# Substitutions in a nanobody against a polymerase nucleotidyl transferase domain-containing protein

The target is a polymerase nucleotidyl transferase domain-containing protein: MERKNHIVLPKDKIAEFCKRHHIRKLSLFGSCLHGDFGPESDIDLLVEFEPEHIPGLITLSGMEIELSEIIGRNVDLRTPEDLSRYFRKEVVESAEVQYVQ

The starting nanobody, numbered sequentially along its chain: ELQLVESGGGLVQAGGSLTVSCAASGRTDEISSQGWSRQAPGKERELVAGIMRKGGTDYADTVKGRFTISRDNAKNTLYLQMNSLKPEDTAMYYCAARVNDGGIGRTRYWGQGTQVTVSG

Co-folded model of the target and the binder:
């Protein structure tokens, strides 16, 4: 399968963001990988934080806003714990890595 | 589908208190976090209080010390106790929830909102 409209994120800005927020790994998943992605679709990002720097809900919401400004699209930021345990492995394994420490 | 219905909004004088409630029905066993967002006229919606499935809470600096989020799991009801209210707290308050689902389909849910107006 080849995506007709591949999403390309600003690599340098994403890396800078991840370093500031103690993110170990950031990946694309969901509809942006499956060809039913449209111009109004949210960007689904899977985030893994450094263990000593797990943010609370308010901080995570602020990260979504900041990423949305960086990317120019609304961002839905999810952790592996936010995923159903029945699908978590498949989602994590199929996600398209954008940043890793 | 998860349904969220807010209630308890109203008009209150500055310095007063008010509690808003959010009844959840449907996929309540899949909720990973819940919270209260607010939207004042001409402003973006902001999350002001959140609560994790396991009970940890978090608050925006603008409401910390004044607002308390809590949950009654037996009733599937989320509460926001708002004390020492200021005119700046005037907004439509929305119940929000996130569900665990593997990333397929809808993961965020909002209620229709309840208006809180602080005069004075």
């Amino acid at each position: 399968m080849e995506r007709k409209n591949h999403i390309v994120l600003p690599k340098d800005k994403i890396a800078e963001f991840c370093k500031r927020h103690h993110i170990r790994k950031l990946s694309l998943f969901g509809s942006c990988l499956h060809g039913d992605f449209g111009p109004e679709s949210d960007i689904d990002l899977l985030v893994e934080f450094e263990p000593e720097h797990i943010p609370g809900l308010i901080t995570l919401s602020g990260m979504e806003i900041e990423l949305s400004e960086i990317i120019g699209r609304n961002v839905d930021l999810r952790t592996p714990e936010d995923l159903s345990r029945y699908f978590r492995k498949e989602v994590v394994e199929s996600a398209e890595v954008q940043y890793v420490q | 589908e998860l349904q969220l219905v807010e209630s308890g909004g109203g008009l209150v004088q500055a310095g007063g208190s008010l509690t808003v409630s959010c009844a959840a029905s449907g996929r309540t066993d899949e909720i990973s976090s819940q919270g209260w967002s607010r939207q004042a006229p001409g402003k973006e919606r902001e999350l002001v209080a959140g609560i994790m499935r396991k009970g940890g809470t978090d608050y925006a600096d603008t409401v910390k010390g004044r607002f308390t989020i809590s949950r009654d799991n037996a009733k599937n009801t989320l509460y926001l106790q708002m004390n020492s209210l200021k005119p700046e707290d005037t907004a439509m308050y929305y119940c929000a929830a996130r569900v665990n689902d593997g990333g397929i389909g809808r993961t965020r849910y909002w209620g229709q909102g309840t208006q809180v107006t602080v005069s004075g």

Every statement about binding here is deduced from computed structures, and neither the structures nor the outcomes come from measurement.

1. The variant p.Ser33Phe + p.Ile51Val + p.Asp58Arg is expected to be a weaker binder than the starting design. Originally, Ser33 in CDR1 rests against target Leu57, which Ile51 in CDR2 only grazes. Asp58, also in CDR2, hydrogen bonds to the backbone of target Leu57 and Ile58. Arginine cannot accept such bonds, and phenylalanine may crowd the leucine, but no reliable pose emerges to test either idea.

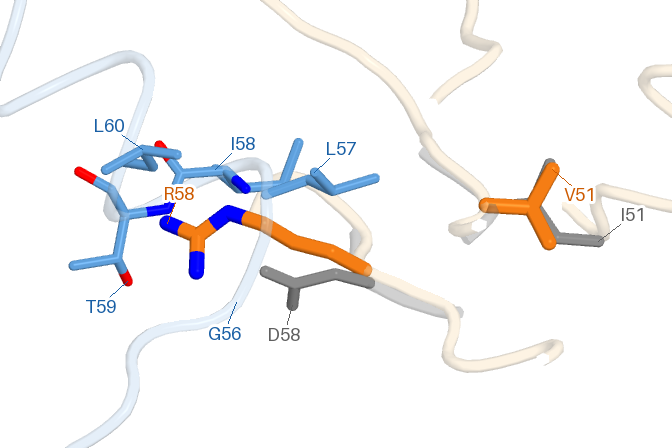
The substitutions p.Asp58Arg + p.Ile51Val overlaid on the earlier pose near target Gly56 to Leu60, with old side chains gray, new ones orange and target residues blue. Dashes in these pictures mark polar contacts in a single prediction; a bond that most other predictions lack is treated as absent in the text.

2. With p.Gly50Trp + p.Arg108Lys, the expectation is a weaker binder than the start. Gly50 in CDR2 lies just within reach of target Leu57, where tryptophan may not fit. Arg108 in CDR3 forms salt bridges with target Glu64 and Asp76, and lysine keeps its charge but not its broad hydrogen-bonding group. The new pose is too uncertain to separate these effects.

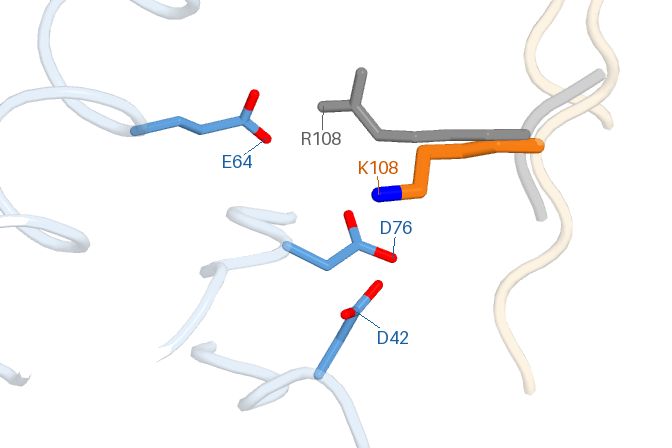
The substitution p.Arg108Lys overlaid on the earlier pose, beside target Asp42, Glu64 and Asp76.

3. Combining p.Tyr59Lys + p.Arg108Ser is expected to give a comparable binder, so the starting design stays. Position 59 in CDR2 brushes target Ile58 with either side chain. Ser108 gives up both salt bridges, but the pose shifts: binder Asn100 gains hydrogen bonds to target Arg78 and the Asp82 backbone, and binder Ile104 meets target Phe29. These gains may offset the loss.

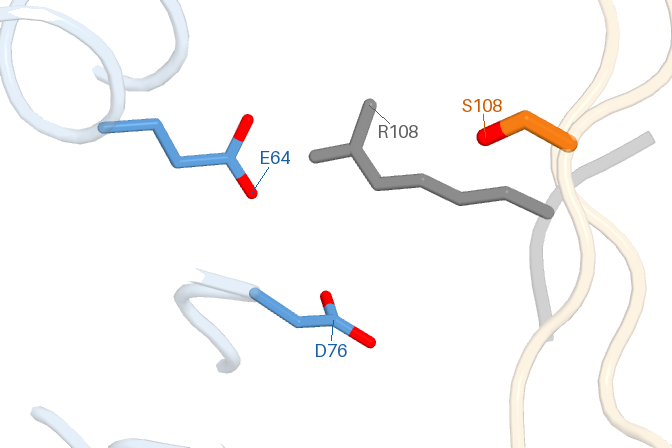
The substitution p.Arg108Ser with target Glu64 and Asp76.

4. The set p.Tyr59Met + p.Arg98His + p.Asp101Ala is expected to make a weaker binder. In the starting CDR3, Arg98 pairs with target Glu64 and Asp76, while Asp101 pairs with target Arg78. Histidine is shorter than arginine and mostly neutral, and alanine has no charge. Lost charge pairing is therefore a plausible cause, although the variant cannot be placed with confidence.

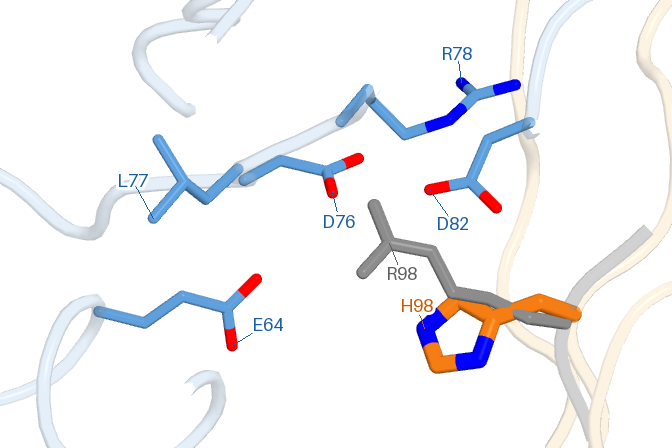
The substitution p.Arg98His overlaid on the earlier pose, near target Glu64, Asp76 and Arg78.

5. From p.Val99Leu + p.Thr107Ser comes what is expected to be a stronger binder, now the best design so far. In CDR3, Val99 only skims target Arg78 and Asp82, whereas Leu99 bonds to Arg78 through its own backbone. Ser107 keeps threonine's hydroxyl and its bond to target Asp76, but no longer leans on Arg78. Binder Asn100 also gains a backbone-to-backbone hydrogen bond with target Ser84, suggesting a better-seated loop.

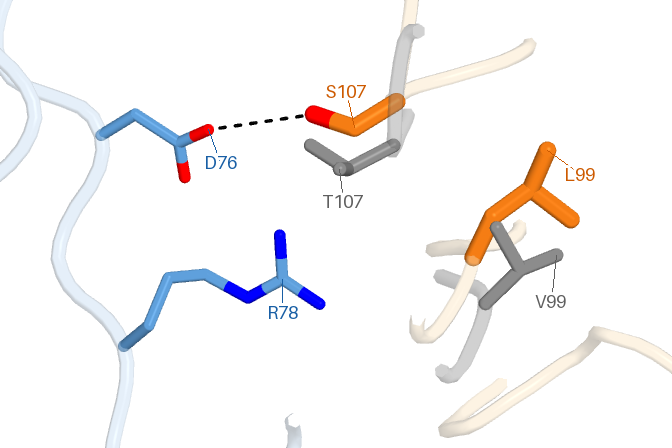
The substitutions p.Thr107Ser + p.Val99Leu with target Asp76 and Arg78.

6. Adding p.Asp58Lys + p.Arg98Ile + p.Arg108Asn is expected to yield a much weaker binder than variant 5. Together they remove the carboxylate that holds the target backbone at Leu57 and Ile58, and both arginines facing the acidic patch at target Glu64 and Asp76. Losing two polar anchors at once may be why no dependable pose appears.

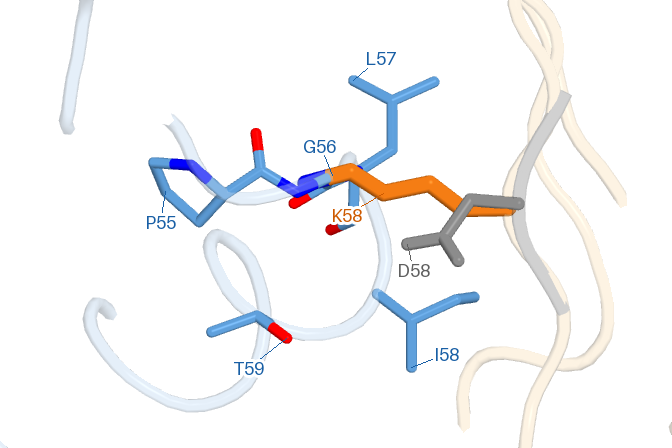
The substitution p.Asp58Lys overlaid on the earlier pose, beside target Pro55 to Thr59.

7. For p.Gly50Arg + p.Asp58Thr + p.Asp101Tyr, the prediction is a much weaker binder. Arg50 brings bulk and charge beside the hydrophobic target residues Leu57 and Ile58, and Thr58 may not reproduce aspartate's bonds to their backbone. Binder Asp101 only lightly contacts target Arg78 and Phe87 in variant 5, and with the new pose uncertain, tyrosine's effect is unclear.

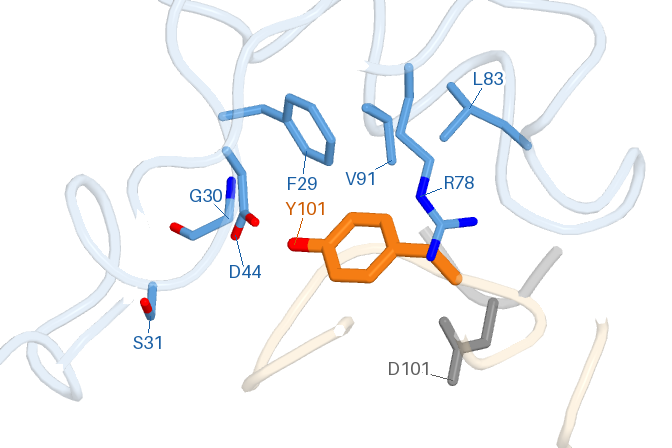
The substitution p.Asp101Tyr among target Phe29, Arg78, Leu83 and Val91.

8. The pair p.Ile104Trp + p.Ser107Asp is expected to produce a weaker binder, leaving variant 5 in place. Binder Ile104 lies against target Phe87 and binder Ser107 bonds to target Asp76, but neither CDR3 replacement keeps a steady contact. An aspartate at 107 probably repels Asp76. New contacts elsewhere, including a bond from binder Asp58 to the target Thr59 backbone, apparently do not compensate.

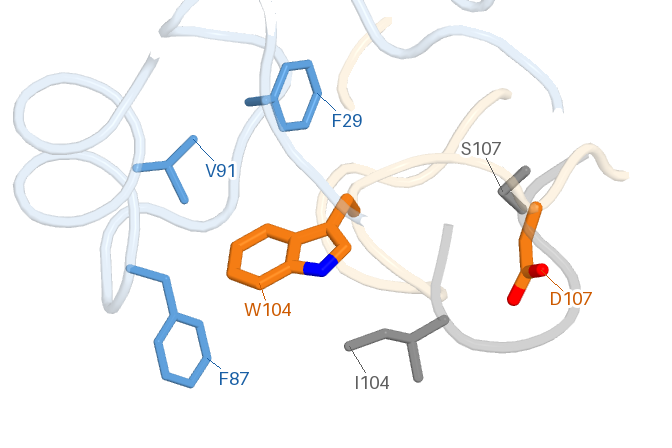
The substitutions p.Ile104Trp + p.Ser107Asp near target Phe29, Phe87 and Val91, with the old binder overlaid on the new pose.

9. With p.Ser33Thr + p.Met52Arg + p.Asn100Ala, the nanobody is expected to be a stronger binder, and all three are carried forward. Arg52 in CDR2 keeps methionine's contact with target Leu57 and adds a salt bridge to target Asp82. Its long aliphatic stem and charged tip seem suited to this mixed surface. Thr33 touches Leu57 more lightly than serine does, and Ala100 loosens asparagine's hold on target Leu83 and Ser84. The salt bridge is an attractive explanation, but it is not tested alone.

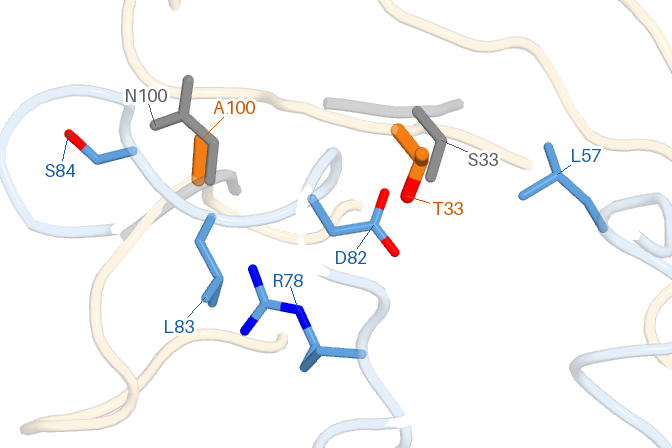
The substitutions p.Asn100Ala + p.Ser33Thr with target Leu57, Asp82, Leu83 and Ser84.

10. Introducing p.Gly56Ser + p.Gly102Pro is expected to give a stronger binder, which becomes the best design so far. Position 56 in CDR2 makes no lasting contact before or after. In CDR3, Gly102 only skims the target, whereas Pro102 nestles against target Phe29 and Leu83. Its ring supplies nonpolar surface and may stiffen the loop. Binder Ser32 gains a bond to the target Asp82 backbone, while binder Asp101 trades a salt bridge with target Arg78 for contact with Phe87.

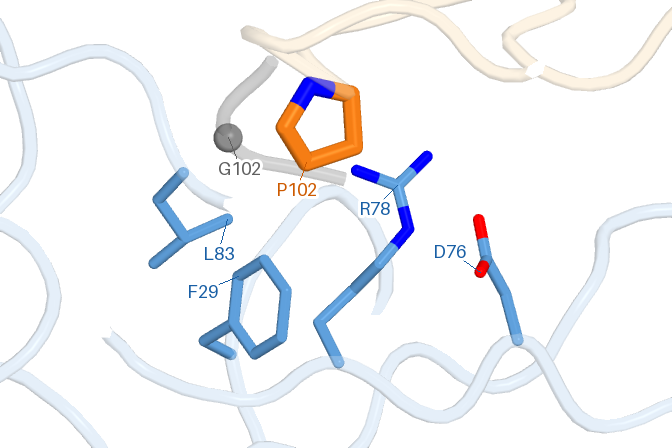
The substitution p.Gly102Pro near target Phe29 and Leu83, with the old binder overlaid on the new pose.

11. The variant p.Gly103Tyr + p.Ile104Ala + p.Gly105Lys is expected to be a stronger binder and replaces variant 10. None of these CDR3 positions has a steady contact beforehand. Tyr103 now lies against target Phe87 and hydrogen bonds to target Glu90, a neighborhood suited to an aromatic ring with a polar tip. Binder Pro102 also reaches target Val91. Ala104 and Lys105 find no regular partner, so any contribution from them is probably indirect.

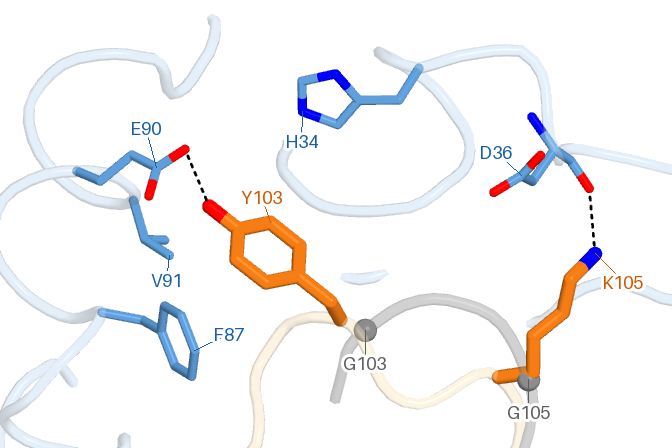
The substitutions p.Gly103Tyr + p.Gly105Lys with target His34, Phe87, Glu90 and Val91.

12. After p.Ser32Ala + p.Arg108Glu, a weaker binder than variant 11 is expected. Ala32 in CDR1 lacks the hydroxyl that bonds to the target Asp82 backbone. Glu108 loses arginine's salt bridge with target Glu64 and its bond to the target Val75 backbone. Serine is tolerated at 108 in variant 3, so the cost may come from placing an acid near acids, from the change at 32, or from both.

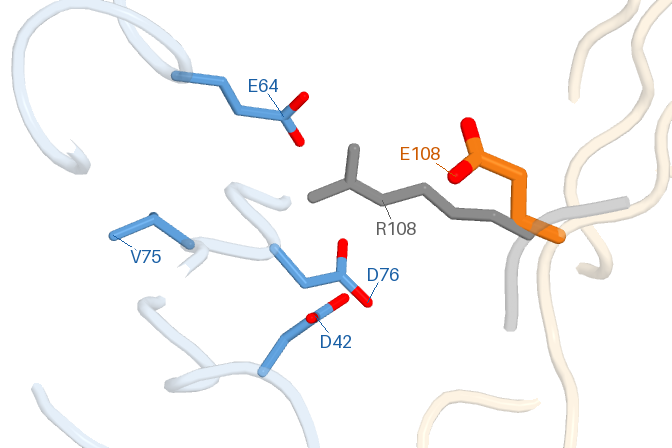
The substitution p.Arg108Glu with target Asp42, Glu64, Val75 and Asp76.

13. Together, p.Leu99Gln + p.Asp101Gly + p.Arg108Trp are expected to make a much weaker binder. Gln99 preserves the backbone bond to target Arg78, and Gly101 makes only glancing contacts, as aspartate does, though it may loosen the loop. Trp108 leaves target Glu64 and Val75 for Leu57, while binder Arg52 loses its own contact with that leucine. The large ring may thus disturb existing packing as well as remove a charge pair.

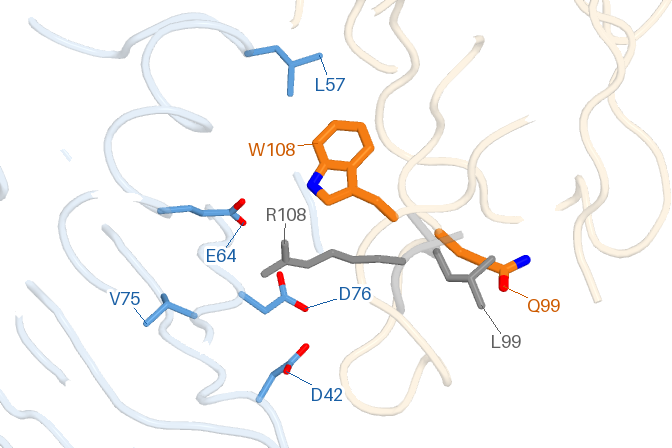
The substitutions p.Arg108Trp + p.Leu99Gln with target Leu57, Glu64, Val75 and Asp76.

14. A nanobody carrying p.Asp58Leu + p.Ser107Arg is expected to be a much weaker binder. Leucine resembles aspartate in shape, but its side chain cannot bond to the target backbone at Leu57 and Ile58. Arginine complements the charge of target Asp76, yet may be too long for the space serine occupies. Both explanations are tentative, since the modelled placement is unreliable.

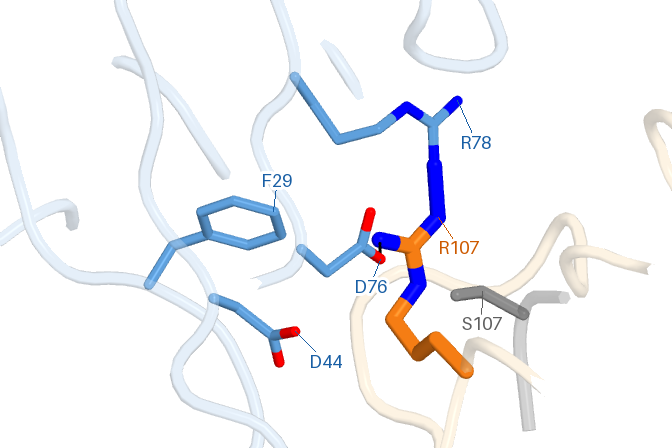
The substitution p.Ser107Arg with target Phe29, Asp44, Asp76 and Arg78.

15. The changes p.Ala100Glu + p.Tyr103Asn are expected to leave a weaker binder. Glu100 still touches target Ser84 but lacks the backbone-to-backbone bond that alanine makes there. Asn103 merely grazes target Gly30, giving up tyrosine's contacts with target Phe87 and Glu90, probably because it is shorter and has no ring. A new salt bridge from binder Lys54 to target Glu81 appears insufficient to make up the difference.

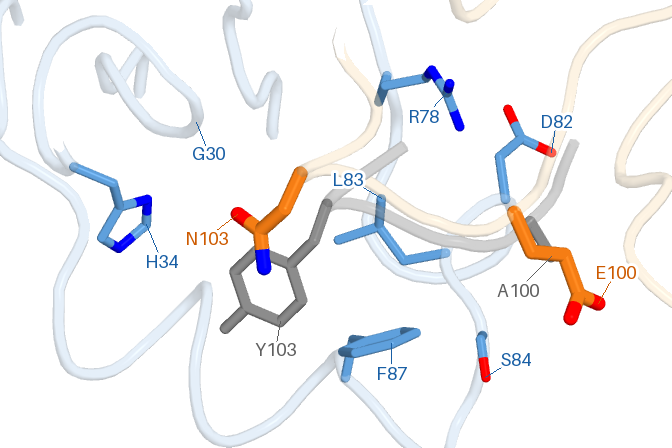
The substitutions p.Ala100Glu + p.Tyr103Asn with target Gly30, Ser84 and Phe87.

16. With p.Ile51Arg + p.Arg52Leu + p.Leu99Phe, a much weaker binder is expected. Position 51 still only brushes target Leu57, and Phe99 keeps the backbone bond to target Arg78. Leu52 stays against Leu57 but cannot pair with target Asp82. The bonds from binder Ser32 and Tyr103 to target Asp82 and Glu90, respectively, also vanish, suggesting a disturbance that spreads across the interface.

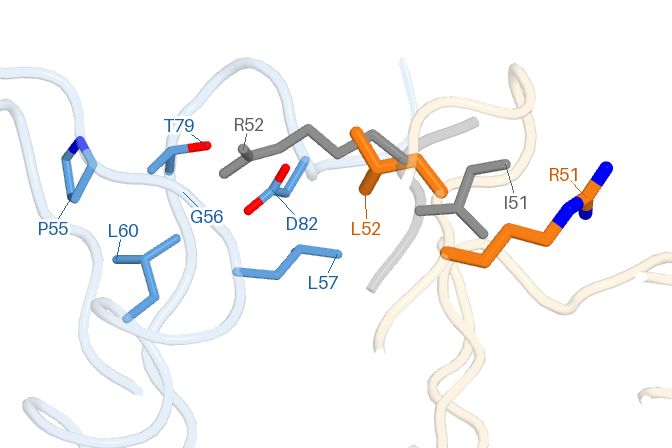
The substitutions p.Arg52Leu + p.Ile51Arg with target Leu57, Leu60, Thr79 and Asp82.

17. The combination p.Asp58Thr + p.Ala100Leu + p.Arg108Asn is expected to be a much weaker binder than the best design so far. It alters three attachment points: binder Asp58 at the target Leu57 and Ile58 backbone, binder Ala100 at target Ser84, and binder Arg108 at target Glu64. Lost polar bonds and added bulk at 100 are plausible causes, but there is no trustworthy pose to check.

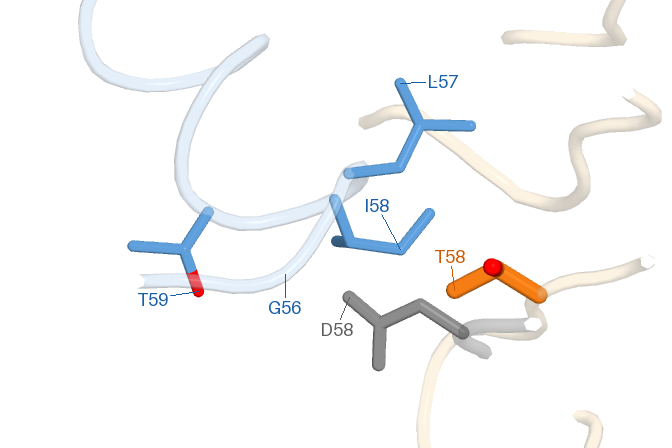
The substitution p.Asp58Thr beside target Gly56 to Thr59.

The best design overall is variant 11, which is expected to be a much stronger binder than the start. It carries p.Ser33Thr + p.Met52Arg + p.Gly56Ser + p.Val99Leu + p.Asn100Ala + p.Gly102Pro + p.Gly103Tyr + p.Ile104Ala + p.Gly105Lys + p.Thr107Ser.

Its sequence is: ELQLVESGGGLVQAGGSLTVSCAASGRTDEISTQGWSRQAPGKERELVAGIRRKGSTDYADTVKGRFTISRDNAKNTLYLQMNSLKPEDTAMYYCAARLADPYAKRSRYWGQGTQVTVSG

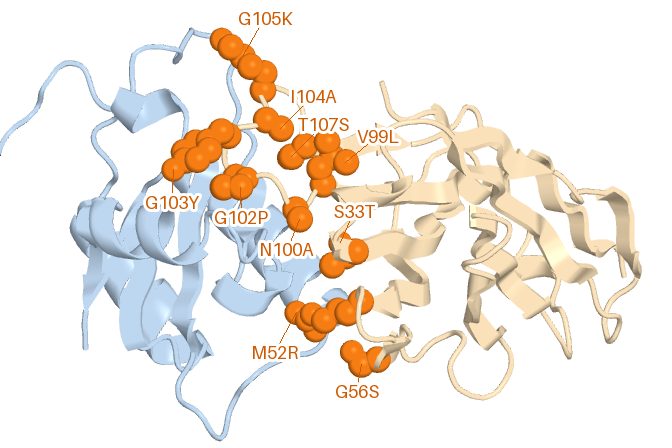
The whole final complex, with the target pale blue, the binder pale orange and side chains that differ from the start as orange spheres.

Around target Leu57 and Ile58, the predictions favor an aspartate at binder position 58 to accept backbone hydrogen bonds, with binder Thr33 and framework Leu47 supplying packing. An arginine at binder position 52 spans target Leu57 and Asp82, and binder Ser32 adds a bond to the Asp82 backbone. Facing target Glu64 and Asp76, they favor binder Arg98, a small hydroxyl at 107 and, less strictly, Arg108. Binder Leu99 and Ala100 present their backbones to target Arg78 and Ser84. The rings of binder Pro102 and Tyr103 cover target Phe29, Leu83, Phe87 and Val91, with the tyrosine hydroxyl reaching Glu90.

Because every variant combines substitutions, the cautions are inferences. In the binder, the predictions disfavor replacing Asp58, removing the positive charge at 52 or 98, adding bulk at 50 or 100, putting a charged residue at 107, and placing an acid or a large aromatic at 108.